Engineer: The target is a ribosomal-protein-alanine N-acetyltransferase from an unclassified Oribacterium.

Target sequence: MIKNLFPIIPRIENDGIVLDRITQKDAEDLKDFVSSSAVYEYEPTFLFEKKYDDVTYVIDHLYDECLESSLILGIYVDDKFAGIAEFYGFSDRIHKVSIGFRLSEKYWGRGIGTRAVKAMIDYLETQTNIEIIQASTLPENNRSARVLEKLGFTPVVKNSDEDWGFGGLTPTDKWIL

Starting binder: SVREQMLAYLDQEIEKVGGDPEVVRRRDELAAYYDANPGLTNSQAYELALEVLLAIHRTAPAQEAAQ

The two are predicted to dock like this:
């Protein structure tokens, strides 16, 4: 489970990027972030930060209720909230975890996604027993695909039908590092 | 199909470890299992292939260095 993979909520630093706990100091930025249609255009509908309308409640439960199924960290650039890094889908049997990320639109095209995902990979490889790192993307999500390609992920499956919460099955590309 | 794509990916990964006979056997057993079980979902097929991938990752044995 995610709790066993992350017995202590980590603070991860890499190349000017910090991944750290989201706290109530981020409430205003998180509220704006979860309201952006651009940020969530290629994301599932069932993400924890969108589960409740009250972001204070969301933040209060990120590291208890949400932690049963995922670990969500804030992505910070110059101490400003820039987005979310997420670990999910942990399988202890095959030492696998899935990763995702999403950035506020004003941070796109600046290499921040690549630096954030590299920080996640480096942590998983040096601080955990994970052997398989997976990501899933909608085929249209070219920004995320480019990040995964730069970091050496292999596109192993095209058009796997999966439930993203859009009222049916959605073609999904799957990537392995 | 997911099955075909994962088998192709596993073949590439097996080549990287020199075609180790044990992982080749596991890959062939997976292909036979796919043929015997046409009702597998894409998710089930994918997860079964990840088990073979884990075996590939663990196949760099210290015993090859024992010569």
């Amino acid at each position: 489970m995610i709790k066993n993979l992350f017995p202590i909520i980590p603070r991860i630093e890499n190349d000017g990027i910090v991944l750290d706990r989201i706290t109530q100091k981020d409430a205003e930025d998180l509220k704006d972030f979860v309201s952006s249609s651009a940020v969530y255009e290629y994301e599932p509908t069932f993400l924890f930060e969108k589960k409740y309308d009250d972001v204070t409640y969301v933040i209060d439960h990120l590291y208890d209720e949400c932690l049963e199924s995922s670990l969500i960290l804030g992505i910070y650039v110059d101490d400003k909230f820039a987005g979310i890094a997420e670990f999910y889908g942990f399988s202890d049997r095959i030492h696998k975890v899935s990763i995702g990320f999403r950035l506020s639109e004003k941070y796109w095209g600046r290499g921040i996604g690549t630096r954030a995902v590299k920080a996640m990979i480096d942590y998983l490889e040096t601080q955990t027993n994970i052997e398989i790192i997976q990501a899933s993307t909608l085929p249209e999500n070219n920004r995320s695909a480019r990040v995964l390609e730069k970091l050496g992920f292999t596109p192993v499956v095209k058009n796997s039908d999966e439930d993203w919460g859009f009222g049916g099955l959605t073609p999904t590309d799957k990537w392995i590092l | 199909s997911v099955r075909e794509q994962m088998l192709a990916y596993l073949d590439q990964e097996i080549e990287k470890v020199g075609g180790d006979p044990e992982v080749v056997r596991r890959r062939d057993e997976l292909a036979a299992y796919y043929d015997a079980n046409p009702g597998l979902t894409n998710s089930q097929a994918y997860e079964l292939a990840l088990e073979v991938l884990l075996a590939i990752h663990r196949t760099a044995p210290a015993q090859e260095a024992a010569q």

Analyst: All structures and binding outcomes here are computed predictions, with nothing measured experimentally.

Engineer: What does Y9V/L50I do? The binder's Y9, in helix 1, rests on target T154, V156 and I176, and its L50, in helix 3, on target I94 and K96.

Analyst: Predicted binding is much weaker. V9 keeps only V156, I50 keeps only K96, and binder L53 loses target I176. Less nonpolar surface is probably buried, though the two substitutions can't be separated.

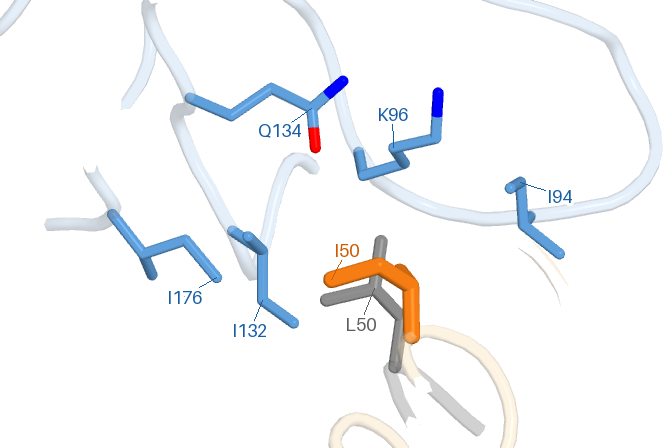
L50I near target I94, K96 and I132, with the old side chain gray, the new one orange and target residues blue. Here and below, any dashes link polar atoms that lie close in one sampled model; the discussion ignores those that don't recur across predictions.

Engineer: And Y9V/L50Y, with a ring replacing the leucine against target I94 and K96?

Analyst: It scores far below the working design, which is still the starting binder. Y50 keeps both contacts, adds target I132 and I176, and hydrogen-bonds to Q134, which binder Y46 lets go. V9 again reaches only V156. Extra contacts do not guarantee a better prediction.

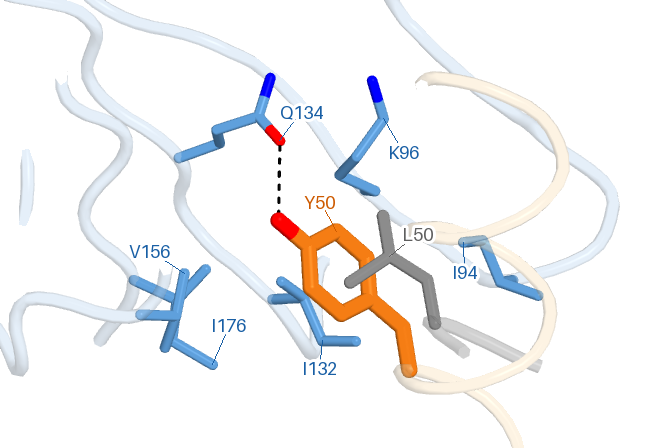
L50Y with target I94, K96, I132, Q134 and I176.

Engineer: How about L50V/L53F? Alongside L50, the binder's L53 lies against target I132 and I176.

Analyst: That is expected to reduce affinity. V50 loses I94 and F53 loses I176. Both remain hydrophobic, so shape seems to matter as well.

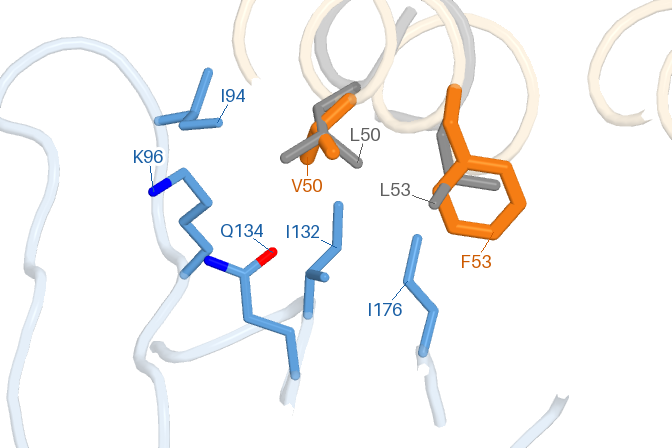
L50V/L53F with target I94, K96, I132 and I176.

Engineer: L50K/L53K puts lysines in place of those same leucines.

Analyst: Predicted binding is far weaker, and the binder can't be placed reliably. Burying charges among the target's isoleucines, beside its positive K96, would plausibly be costly.

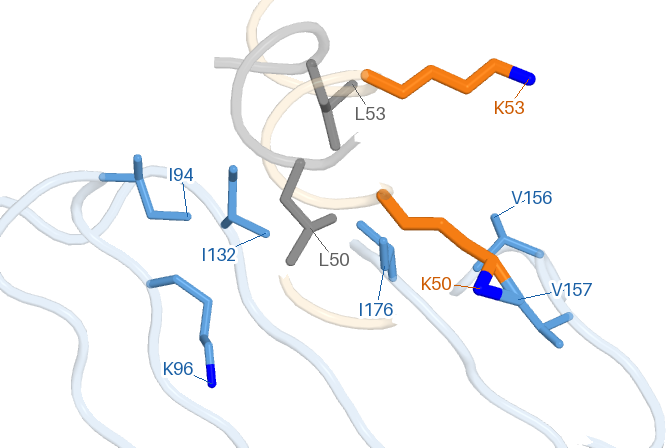
L50K/L53K with target I94, K96, I132 and I176.

Engineer: What about L50A alone, shortening the side chain that meets target I94 and K96?

Analyst: The mutant scores well below the working design. A50 only grazes target I94 and I132. This isolates the leucine's importance: a methyl group apparently cannot fill its space.

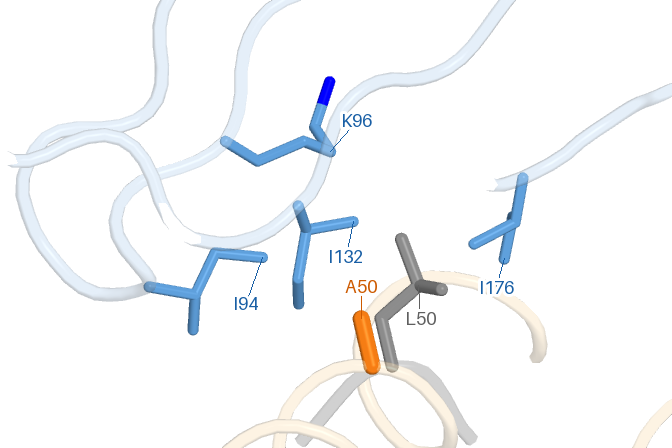
L50A with target I94, K96 and I132.

Engineer: And Y9L, at the tyrosine spanning target T154, V156 and I176?

Analyst: It is expected to reduce affinity sharply. L9 touches only V156, while binder M6 loses V156 and binder L53 loses both target isoleucines. The ring likely supplies reach and supports neighbouring contacts.

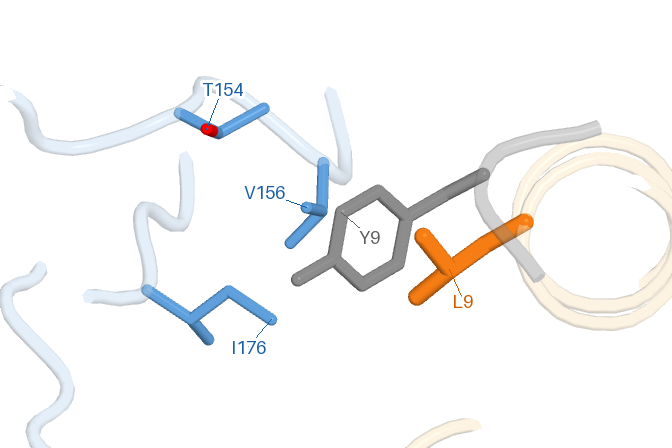
Y9L with target T154, V156 and I176.

Engineer: V2R changes a helix 1 valine that sits on target V157 and S160.

Analyst: Predicted binding is much weaker, with no dependable binding arrangement. A long, charged side chain may suit this small contact poorly, but there are no reliable contacts to confirm it.

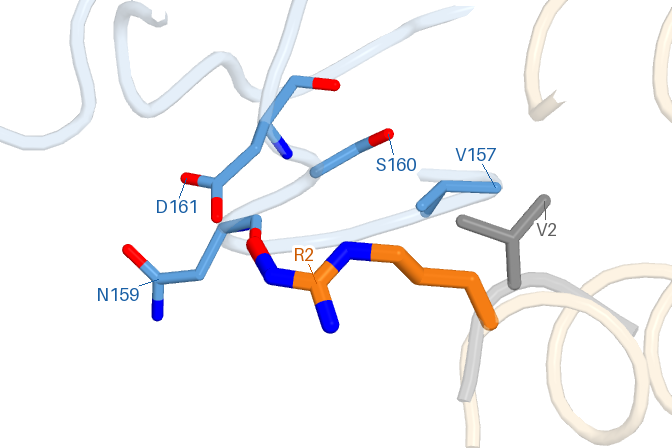
V2R with target V157, S160 and D161.

Engineer: What of Y9Q/R58E? Besides the tyrosine, it replaces binder R58, which hydrogen-bonds to target H95 and forms a salt bridge with E131.

Analyst: It scores far below the working design. Q9 retains only V156, like valine and leucine, and E58 makes no lasting contact. Repulsion from E131 could add to the loss of the ring.

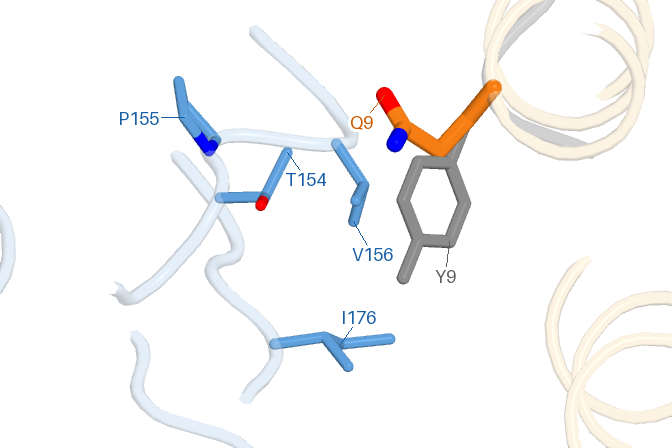
Y9Q with target T154, V156 and I176.

Engineer: E47R/R58K alters two salt bridges, binder E47 to target K96 and binder R58 to target E131.

Analyst: A large reduction in affinity is expected. The binder shifts, R47 lands on target V156, and K58 finds no stable partner. Reversing the charge facing K96 may drive the move, though the lysine could contribute.

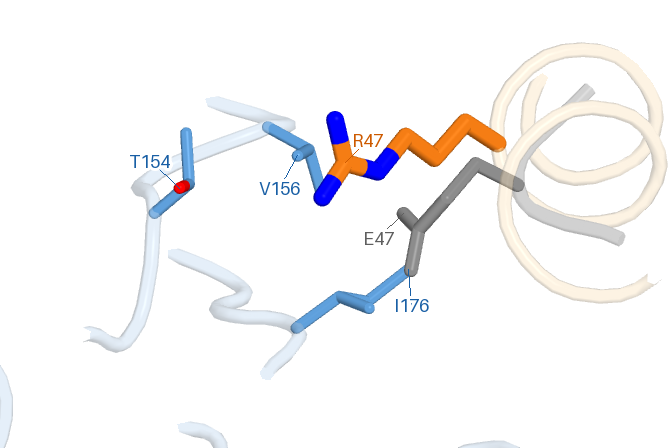
E47R with target T154, V156 and I176, the old binder overlaid on the new pose.

Engineer: And Y46V/L53W? Binder Y46 hydrogen-bonds to target Q134 and also contacts V157, K174 and I176, while L53 meets I132 and I176.

Analyst: Predicted binding is about the same, so the working design stays. V46 keeps only K174, but W53 holds both isoleucines. Binder E47 trades target K96 for S91 and I94, and binder L50 gains I132. Gains may be offsetting losses.

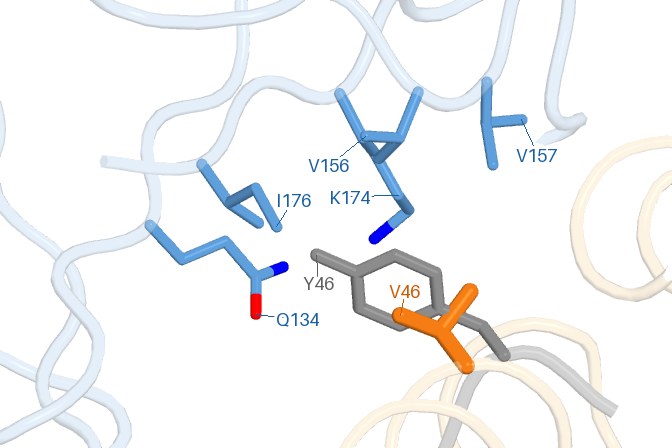
Y46V with target Q134, V157, K174 and I176.

Engineer: How does Q5W/E51P fare? Binder Q5 touches target V157 and hydrogen-bonds to the K158 backbone. Binder E51 forms a salt bridge with target R93.

Analyst: It scores far below the working design, and its placement is uncertain. Proline could distort helix 3 as well as removing the charge, and tryptophan may not reproduce glutamine's hydrogen bond. Either could be responsible.

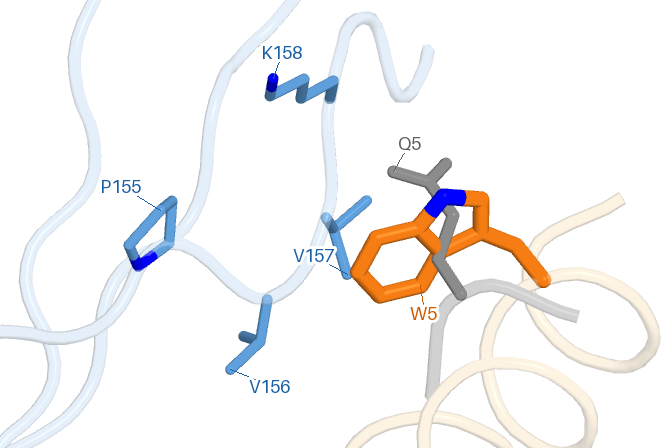
Q5W with target V156, V157 and K158.

Engineer: A8V/A45E changes binder alanines in helices 1 and 3, neither in regular contact with the target.

Analyst: This is expected to enhance affinity, and it becomes the working design. Neither new residue makes a lasting target contact, so the contacts don't explain the gain.

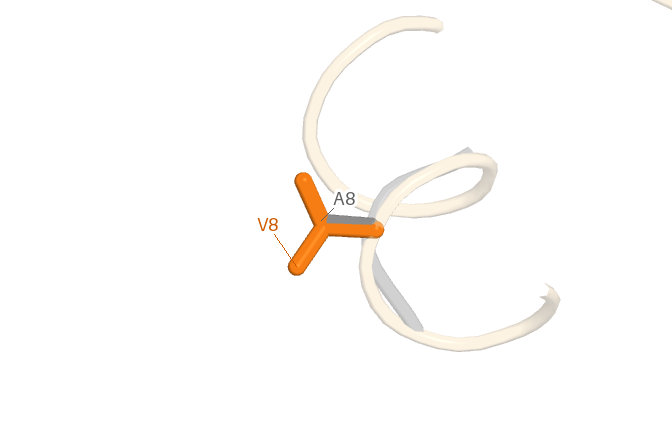
A8V, with no target residue close enough to draw.

Engineer: On that background, what does H57K do? The histidine, in helix 3, hydrogen-bonds to the backbone of target E131.

Analyst: Predicted binding is stronger, and the substitution is kept. K57 lies along target E131 and I132 and hydrogen-bonds to the backbone of L177, the target's C-terminal residue. A longer, flexible, positive side chain probably reaches this spot more easily.

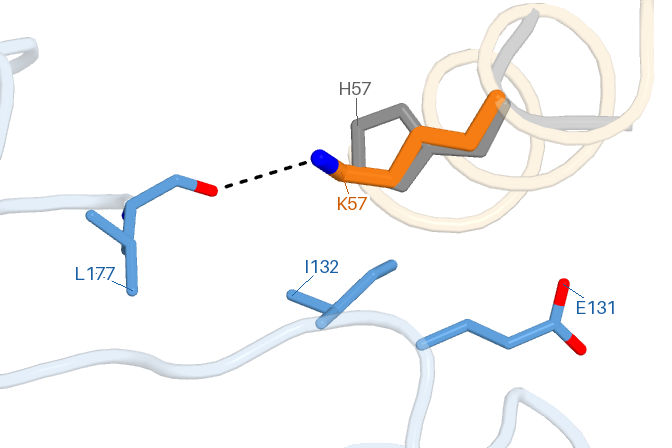
H57K with target E131, I132 and L177.

Engineer: K57R/P61A replaces that lysine, along with a helix 3 proline that has no persistent target contact.

Analyst: It scores above the working design and replaces it. R57 hydrogen-bonds to the backbones of both target E131 and L177, while A61 stays out of contact. Arginine's multiple donors may help, as may alanine's preference for helices, but neither is tested alone.

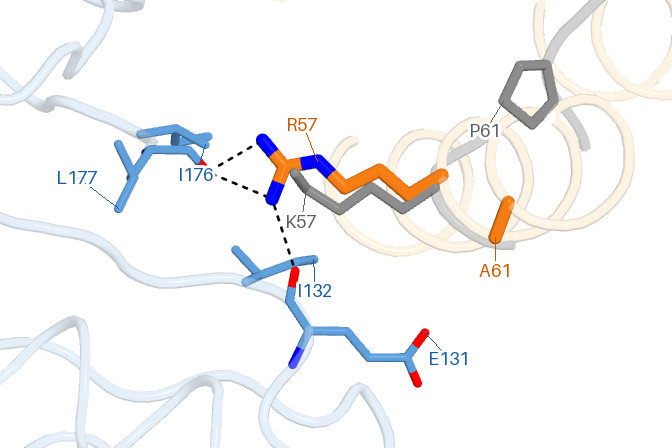
K57R/P61A with target E131, I132 and L177.

Engineer: And R58Y? In the working design, that arginine forms a salt bridge with target E131.

Analyst: Predicted binding is essentially unchanged, so R58 stays. Y58 rests against E131 and hydrogen-bonds to target H95, which may make up for the lost charge pair.

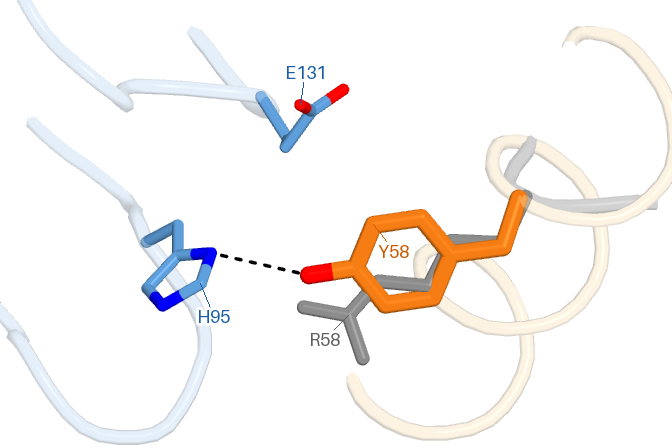
R58Y with target H95 and E131.

Engineer: Which design comes out best overall?

Analyst: The one carrying A8V/A45E/H57R/P61A. Its predicted binding is much stronger than the starting binder's, and its interface is modelled with confidence.

Final binder: SVREQMLVYLDQEIEKVGGDPEVVRRRDELAAYYDANPGLTNSQEYELALEVLLAIRRTAAAQEAAQ

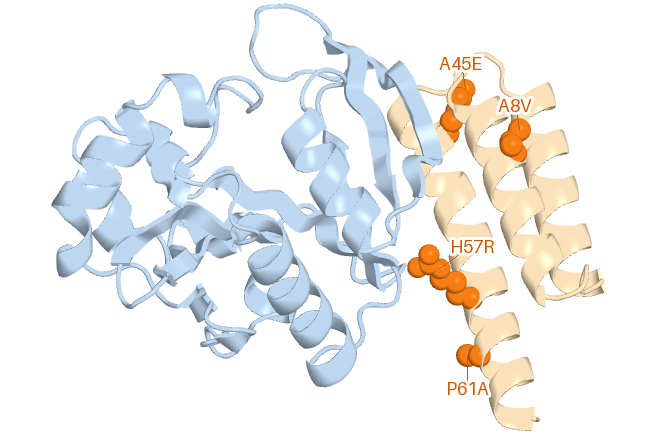
The final complex, with the target pale blue, the binder pale orange and the side chains that differ from the start as orange spheres.

Engineer: So what does this target want from a binder?

Analyst: The predictions favor close nonpolar packing on its strands and neighbouring loops. That means tyrosine at binder position 9 across target T154, V156 and I176, and leucine at 50 against target I94 and K96. Position 53 suits a hydrophobic residue covering target I132 and I176, either leucine or, alongside Y46V, tryptophan. Binder V2, Q5, M6 and Y46 gather around target V157, and binder L54 meets target I94 and E131, although M6 and L54 are never varied.

Around that packing, the favored design has glutamates at binder 47 and 51 facing target K96 and R93. Position 57 favors a long, positive hydrogen-bond donor reaching the target's L177 backbone, and 58 accepts arginine or tyrosine beside target E131.

The predictions argue against shrinking binder 9 or 50 and against arginine at 2. Lysines at 50 and 53, charge reversals at 47 or 58, and proline at 51 also look unfavorable, though each appears only in a double mutant.